The target is an NTF2-related export protein from Caenogastropoda: MAPPEPELKDKAEQADQAAKAFSDLYYEYFDKKRHAIKNLYHDSANLIWNGRAVSGKDAIVKFLEELPTSYTNLSSLDSQPVTESAFEGQTTVVVSTFGLVKYQDNKTQSFYQTFILSSQANVWKIVSDNYRFLEASSGAGT

The starting design is a 63-residue minibinder: EALRRYLEALRRYPSPPLLYIPGRPVVFARRIQLEDGSSLRVFEAIYPDGSRYFEIEEFPRPQ

Predicted starting complex, target first:
């Protein structure tokens, strides 16, 4: 099995580095600086939270700020570079996170979250956000 | 050895939602925290015929 072309590997490495930096910042804001999380969302972003759709940055931020204080530990981080570019200097990365979250004094739950990130002028914004609790994880679904 | 550990870990982790482009390989990266405190960094490619390429880097548990 031959390795892929070097250009594809370089794009995957760049996506990995962006995903790591983004996820570190996202969950720091989500857990410790929730009021700042608005800076990470594109104005026209959408969120699907456990099947509930929330459209637009202002509505998303209001929804997230109403959630209890959280503590997040990631177990995995996945990233895929998307080679579609309709605008000069714009890139797209799909980022997925899996781990444990504890809201206030609730039991720890497993969750899975997928972001579509768009970068323009090296500024990353969330265009799409999908968040789900996973059944059958420790403490979840009881 | 690293590949074996990665494949075993996949049984515990959800698969990423990959975007496939007909006729082109899909490339992606993964970072996985293992139960013993070590971690894996994985580069993976899936070719149109379904075959896969892996590069796996293992990081020991911080002391």
């Amino acid at each position: 099995m031959a390795p892929p072309e070097p250009e594809l590997k370089d794009k995957a490495e760049q996506a990995d580095q962006a995903a790591k930096a983004f996820s570190d910042l996202y969950y720091e804001y989500f857990d410790k600086k929730r009021h700042a999380i608005k800076n990470l969302y594109h104005d026209s972003a959408n969120l699907i939270w456990n099947g509930r759709a929330v459209s637009g940055k202002d509505a998303i931020v209001k929804f997230l700020e109403e959630l209890p204080t959280s503590y997040t530990n990631l177990s995995s981080l996945d990233s895929q570079p998307v080679t579609e570019s309709a605008f000069e200097g714009q890139t797209t990365v799909v980022v997925s996170t899996f781990g444990l979250v504890k809201y206030q004094d609730n039991k720890t739950q497993s969750f899975y979250q997928t972001f579509i990130l768009s970068s323009q002028a090296n500024v990353w914004k969330i265009v799409s956000d999908n968040y789900r609790f996973l059944e059958a994880s420790s403490g979840a679904g009881t | 050895e690293a590949l074996r550990r990665y494949l075993e870990a996949l049984r515990r982790y959800p698969s990423p939602p990959l975007l496939y482009i007909p006729g082109r390989p899909v490339v992606f990266a993964r970072r996985i925290q293992l139960e013993d405190g070590s971690s894996l960094r994985v580069f993976e490619a899936i070719y149109p015929d379904g075959s896969r390429y892996f590069e796996i880097e293992e990081f020991p548990r911080p002391q």

The site centers on a target strand running from Ser75 to Pro81, which pairs with the binder's first strand. On one side, the binder's sheet covers the target's N-terminal tail and a helix bearing Lys9, Ala12 and Asp16. On the other, a binder loop lies over target Phe98 and Tyr112.

Every structure here, and every gain, loss or tie, is computed rather than measured. Substitutions are always in the binder, and each variant is built on and compared with the incumbent, the best design so far.

## Variant 1

Arg12 goes to Tyr, Tyr13 to Leu and Ala29 to Ile. Helical Arg12 grazes target Phe98, loop residue Tyr13 covers Ser75, Ser76 and Phe98, and Ala29 touches Asp16 while pairing with Ser79.

The variant outperforms the start in silico and becomes the incumbent. Tyr12 still grazes Phe98, and Leu13 retains only that ring. Ile29 extends to target Ala12 and Glu13, plausibly filling space against the helix, while binder Arg41 gains a salt bridge to Glu13. No single substitution can be credited.

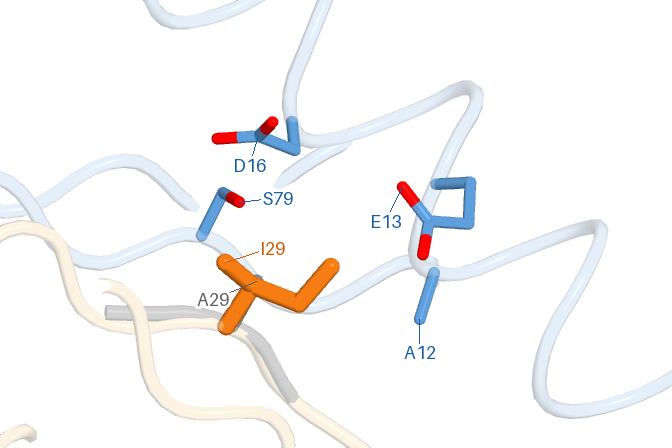
Ala29 to Ile near Ala12, Glu13, Asp16 and Ser79, with the old side chain gray, the new orange and target residues blue. These views use one predicted model apiece and draw its polar contacts as dashes; the description keeps to bonds found in a majority of the models.

## Variant 2

Pro17, a loop residue against target Tyr112 and Thr114, becomes Leu. So does first-strand Val27, which meets Leu8, Ala12 and Pro81.

The predicted effect is neutral. Leu17 makes a backbone hydrogen bond to Tyr112, while Leu27 trades Ala12 and Pro81 for Pro4. Gains and losses may cancel.

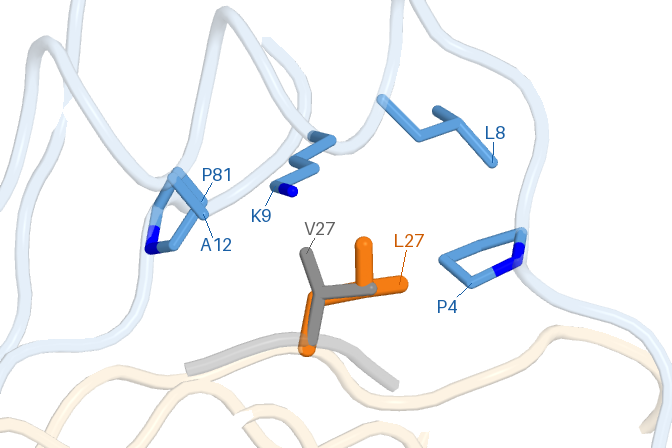
Val27 to Leu near target Pro4, Leu8, Ala12 and Pro81.

## Variant 3

Arg30 to Glu alters the first-strand partner of target Asp78. Phe43 to Gln replaces a second-strand ring lying on Pro4, Lys9 and Ala12.

This pair underperforms badly in silico, with no reliable docked structure. Turning a salt bridge into opposed negative charges is a likely cause, though Gln43 may contribute.

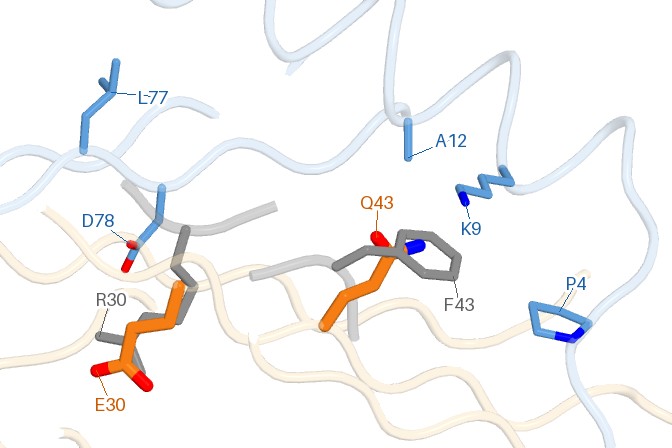
Arg30 to Glu and Phe43 to Gln, overlaid on the earlier pose near target Pro4, Lys9, Ala12 and Asp78.

## Variant 4

Phe43 to Ala removes that same ring, and Glu55 to Lys reverses the third-strand charge paired with target Lys9.

The prediction is essentially unchanged. Neither new residue holds a steady contact, so this patch appears dispensable, which casts more suspicion on Glu30 in the previous variant.

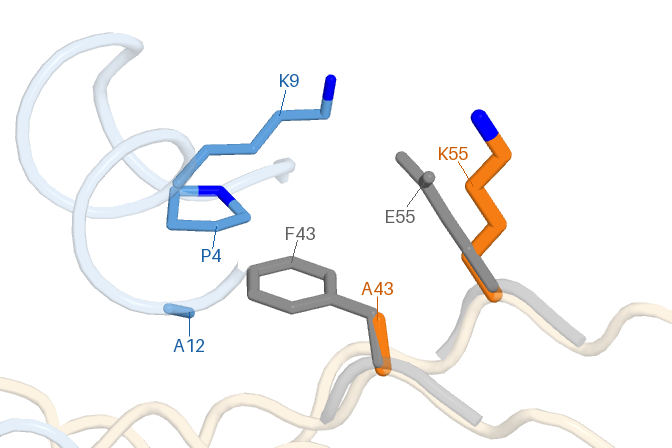
Phe43 to Ala and Glu55 to Lys near target Pro4, Lys9 and Ala12.

## Variant 5

Ile32, which brushes target Ser75 and Ser76 from the first strand, becomes Val. Phe43 to Ser and Glu55 to Asp revisit the patch around Lys9.

Here the predicted effect is negative. Val32 still brushes the serines, Ser43 loses contact and Asp55 hardly reaches Lys9. Similar losses were just tolerated, so contacts alone do not explain the decline.

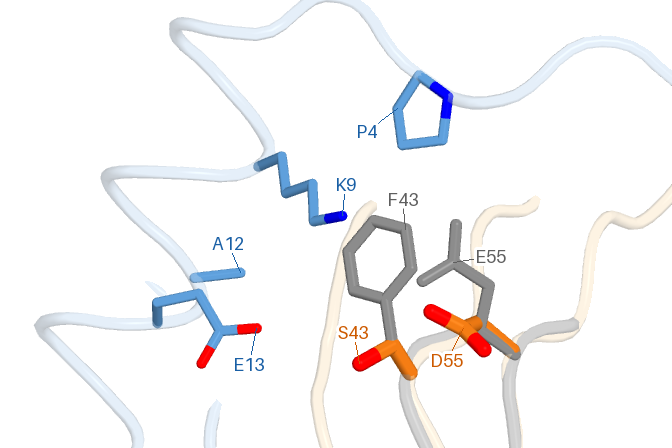
Phe43 to Ser and Glu55 to Asp near target Pro4, Lys9, Ala12 and Glu13.

## Variant 6

Pro17, resting on target Tyr112 and Thr114, changes to Ala alone.

The predicted effect is positive, and Ala17 is carried forward. It keeps Thr114 and hydrogen-bonds to Tyr112 through its backbone, while binder Leu18 gains contact with Gln80. Replacing proline frees a backbone NH. Leu17 made this bond too, so alanine's small size may also help.

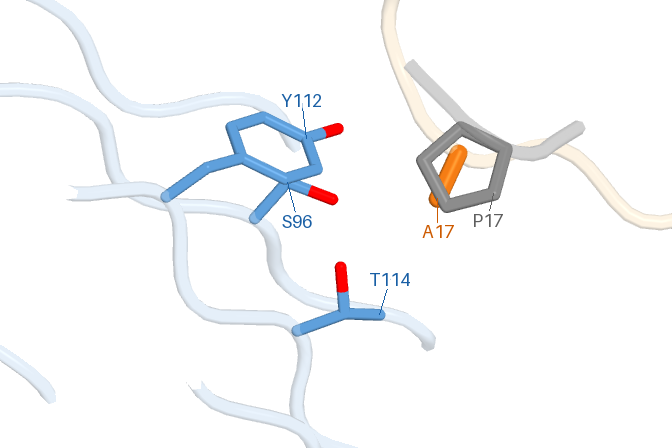
Pro17 to Ala near target Ser96, Tyr112 and Thr114.

## Variant 7

Tyr47 to Phe removes a hydroxyl from a second-strand residue that touches target Met1 and hydrogen-bonds to the Ala2 backbone.

The variant ties with the incumbent in silico. Phe47 settles against Pro4 instead, suggesting that the bond to the tail matters little.

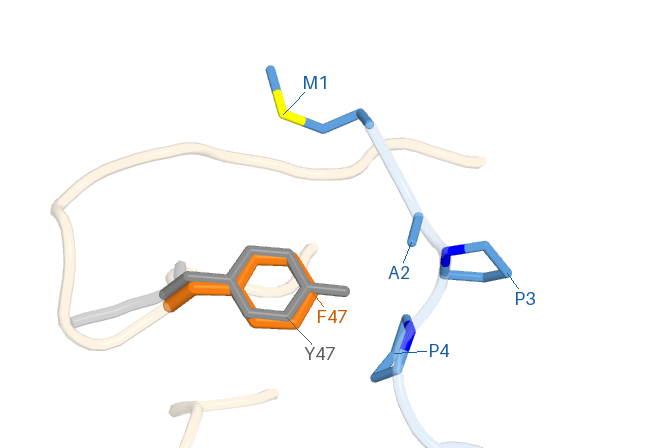
Tyr47 to Phe beside target Met1 through Pro4.

## Variant 8

Val27 to Thr puts a hydroxyl among target Leu8, Ala12 and Pro81. Arg41 to Glu reverses a second-strand charge that bridges Glu13 and Asp16.

The predicted effect is strongly negative, and placement becomes uncertain. Repulsion from the acidic helix and a polar group in a hydrophobic niche are both plausible causes.

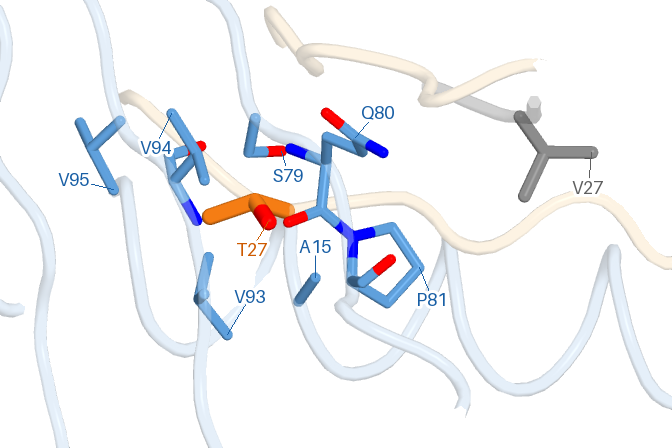
Val27 to Thr, overlaid on the earlier pose near target Ser79, Gln80 and Pro81.

## Variant 9

Arg31 goes to Ile, Ile32 to Arg and Arg41 to Lys. First-strand Arg31 bridges target Asp16, lies against Lys20 and pairs with Leu77. Ile32 skims Ser75 and Ser76, and Arg41 bridges Glu13 and Asp16.

In silico, the variant underperforms by a wide margin. Arg32 gains bonds to Ser76 and Asp78, but Ile31 keeps only the backbone pairing and Lys41 only Glu13. Leaving Asp16 without a positive partner may be the main cost.

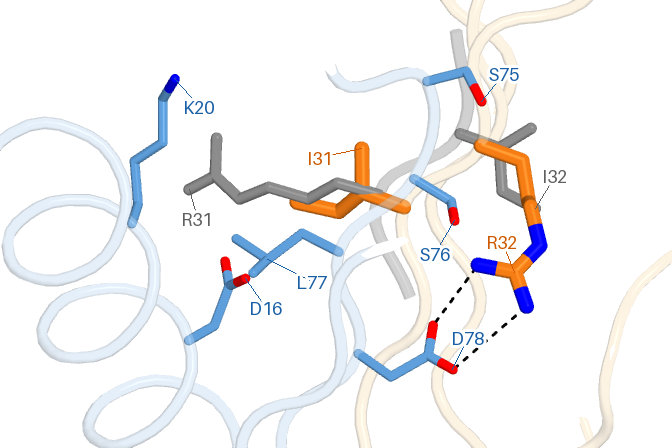
Arg31 to Ile and Ile32 to Arg near target Asp16, Lys20, Ser76, Leu77 and Asp78.

## Variant 10

Ile32 to Glu is the sole substitution, at a position only lightly touching target Ser75 and Ser76.

It underperforms severely in silico, yielding no trustworthy pose. Since Arg32 could reach Asp78, a glutamate might be repelled there. Losing isoleucine could also weaken the strand.

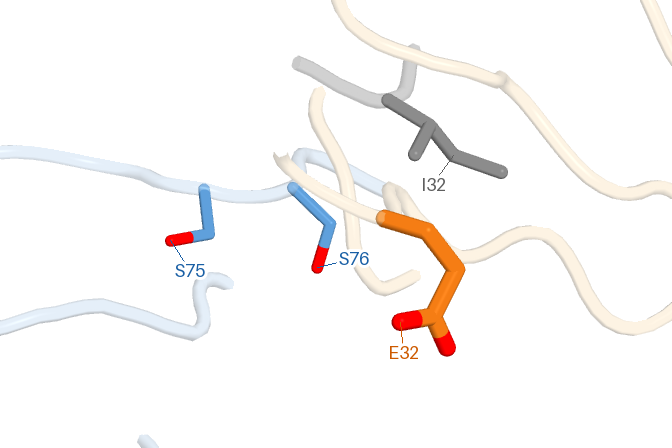
Ile32 to Glu, overlaid on the earlier pose near target Ser75 and Ser76.

## Variant 11

Val26 becomes Met, Ile29 becomes Leu and Arg41 becomes Asn. Val26 touches target Gln80 from the first strand, Ile29 meets Ala12, Glu13 and Asp16, and Arg41 bridges those acids.

A large negative effect is predicted, with the docking unresolved. Asn cannot form salt bridges, and losing two strand-favoring, beta-branched residues may compound the damage.

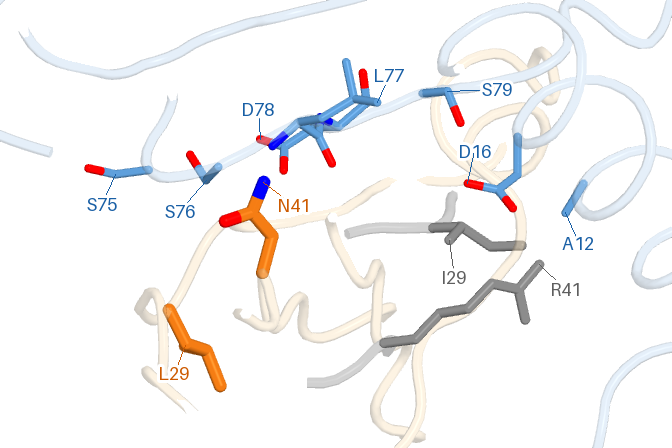
Ile29 to Leu and Arg41 to Asn, overlaid on the earlier pose near target Ala12, Asp16 and Ser79.

## Variant 12

Pro14, on target Phe98 and Tyr112, becomes Phe. Ala17, by Tyr112 and Thr114, becomes Val, and Arg41, opposite Glu13 and Asp16, becomes Lys.

The combination underperforms in silico. Yet Phe14 adds Leu134 and Gly141, Val17 keeps the hydrogen bond, and Lys41 retains its salt bridges. The contacts offer no clear explanation.

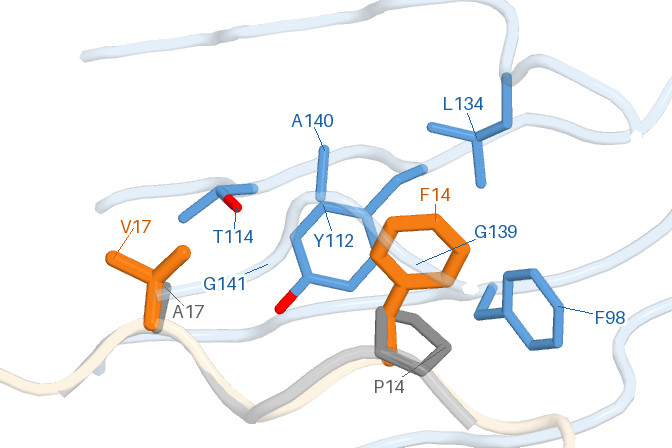
Pro14 to Phe and Ala17 to Val near target Phe98, Tyr112, Thr114 and Leu134.

## Variant 13

The substitutions are Leu13 to Pro, Ala17 to Leu and Arg30 to Tyr, at residues that meet target Phe98, the Tyr112 region and Asp78, respectively.

The predicted effect is sharply negative. Pro13 and Leu17 preserve their predecessors' contacts, whereas Tyr30 lies against Ser76 and Asp78 without a salt bridge. That loss is a reasonable suspect, although proline could also strain the loop.

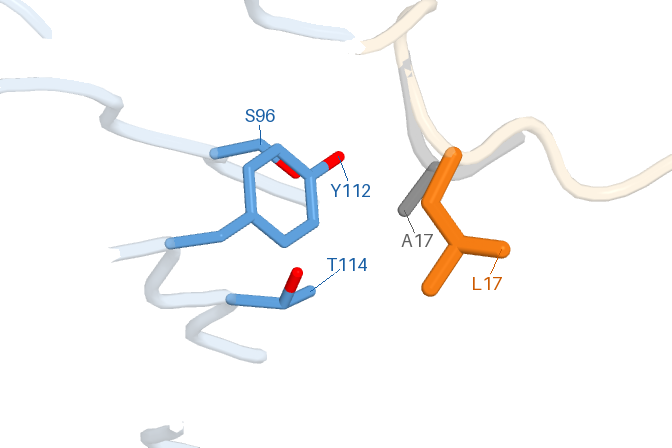
Ala17 to Leu near target Ser96, Tyr112 and Thr114.

## Variant 14

Pro14 to Glu changes the contact with target Phe98 and Tyr112. Leu19 to Phe enlarges a loop residue that touches Val82 and Val94 and bonds through its backbone to Gln80.

No appreciable change is predicted. Glu14 keeps the aromatic contacts and adds Leu134, while Phe19 loses only Val82. Proline therefore seems unnecessary at position 14.

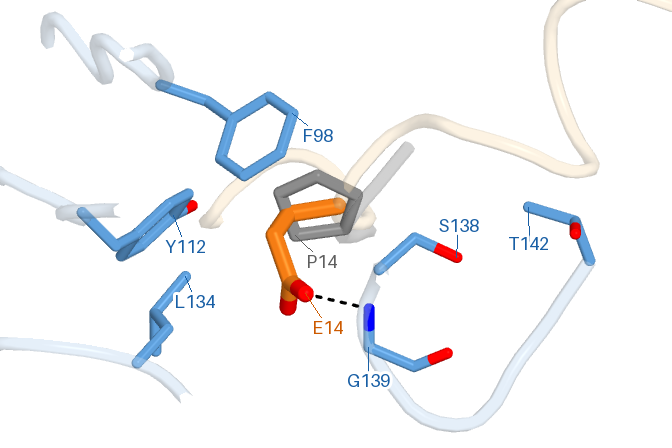
Pro14 to Glu near target Phe98, Tyr112 and Leu134.

## Variant 15

Glu1, which has no steady target contact, becomes Asn. Leu19, beside target Gln80, Val82 and Val94, becomes Ile.

This variant outperforms the incumbent in silico and replaces it. Asn1 remains uninvolved, Ile19 keeps Gln80 and Val94, and binder Tyr47 adds Pro4. Branching might steady the loop, or shedding a negative charge might suit this acidic site, but the contacts do not settle it.

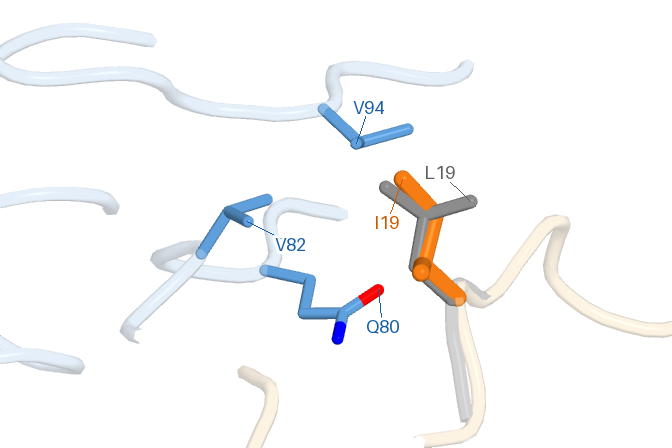
Leu19 to Ile near target Gln80, Val82 and Val94.

## Variant 16

Leu13, on target Phe98, reverts to Tyr. Arg31 to Leu and Glu55 to Val remove the charges paired with Asp16 and Lys9.

The variant underperforms heavily in silico and cannot be placed with confidence. Tyr13 was present at the start and Glu55 has been replaced without cost, so Arg31 is the likeliest critical loss.

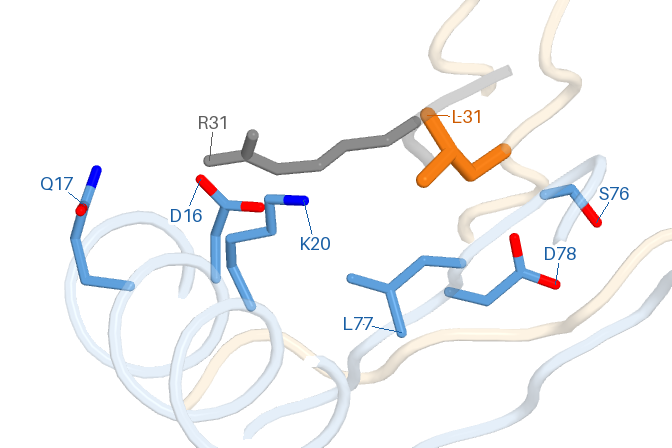
Arg31 to Leu, overlaid on the earlier pose near target Asp16, Lys20 and Leu77.

## Variant 17

Arg11, a helix residue without lasting target contact, becomes Lys. Ser15, whose backbone hydrogen-bonds to target Tyr112 from the loop, becomes Glu.

The predicted effect is markedly negative, with no dependable binding mode. Glu15 is the likelier cause, being the less conservative change and lying at the interface.

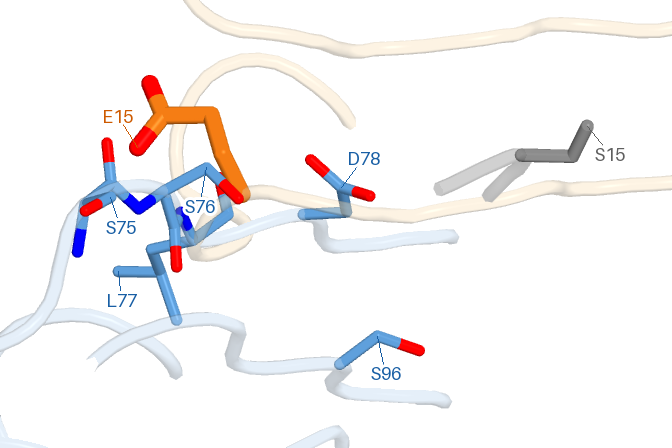
Ser15 to Glu, overlaid on the earlier pose near target Ser76, Asp78 and Ser96.

## Variant 18

Ser15 to Glu is now made alone, again at the backbone contact with target Tyr112.

It too underperforms greatly in silico, so this substitution suffices. The binder adopts a different pose, with the Glu15 backbone bonding to target Asn39. The original site may have no room for a long, acidic side chain near Asp78.

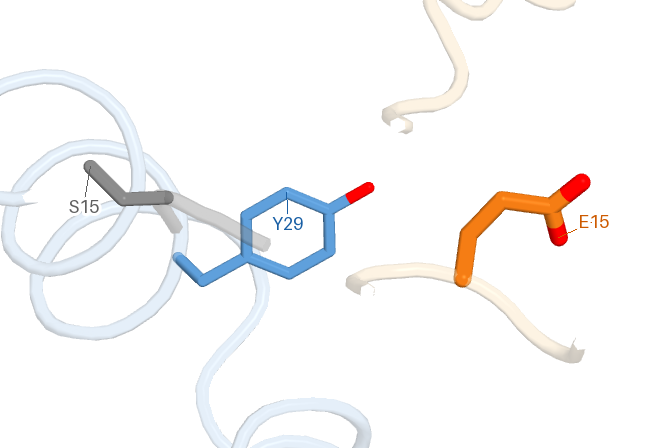
Ser15 to Glu near target Tyr29, with the old binder overlaid on the new pose.

## Variant 19

Ser51, touching target Met1 from the third strand, becomes Arg.

The predicted effect is negligible, and the incumbent stays. Arg51 also touches Met1, consistent with a permissive edge of the interface.

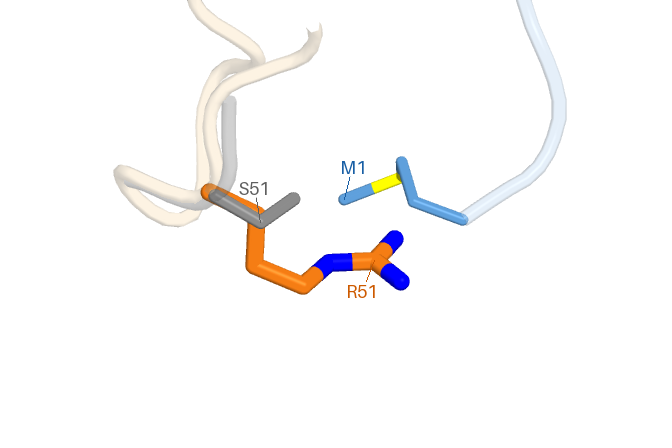
Ser51 to Arg beside target Met1.

## What the target wants

The best design overall is variant 15: NALRRYLEALRYLPSPALIYIPGRPVVFIRRIQLEDGSSLRVFEAIYPDGSRYFEIEEFPRPQ

It carries Asn1, Tyr12, Leu13, Ala17, Ile19 and Ile29, has a confidently modelled interface, and far outperforms the start in silico.

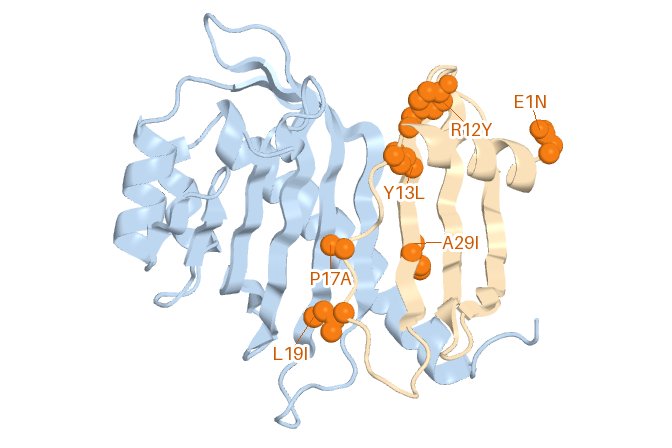
The final complex, with the target pale blue, the binder pale orange and substituted side chains as orange spheres.

The predictions favor backbone pairing of binder residues 29, 31 and 33 with target Ser79, Leu77 and Ser75, supported by positive charge: Arg30 at Asp78, Arg31 at Asp16, and Arg41 at Glu13 and Asp16. Branched hydrophobic residues at 27 and 29 appear to suit the helix face around target Ala12. Evidence for all these side chains comes from combined substitutions.

In the binder loop, the predictions favor small residues at 15 and 17, with backbones bonded to target Tyr112, and a hydrophobic residue at 19 against Val94. Binder positions 43, 47, 51 and 55 look more forgiving. They disfavor removing the central arginines and, most directly, placing glutamate at binder position 15 or 32.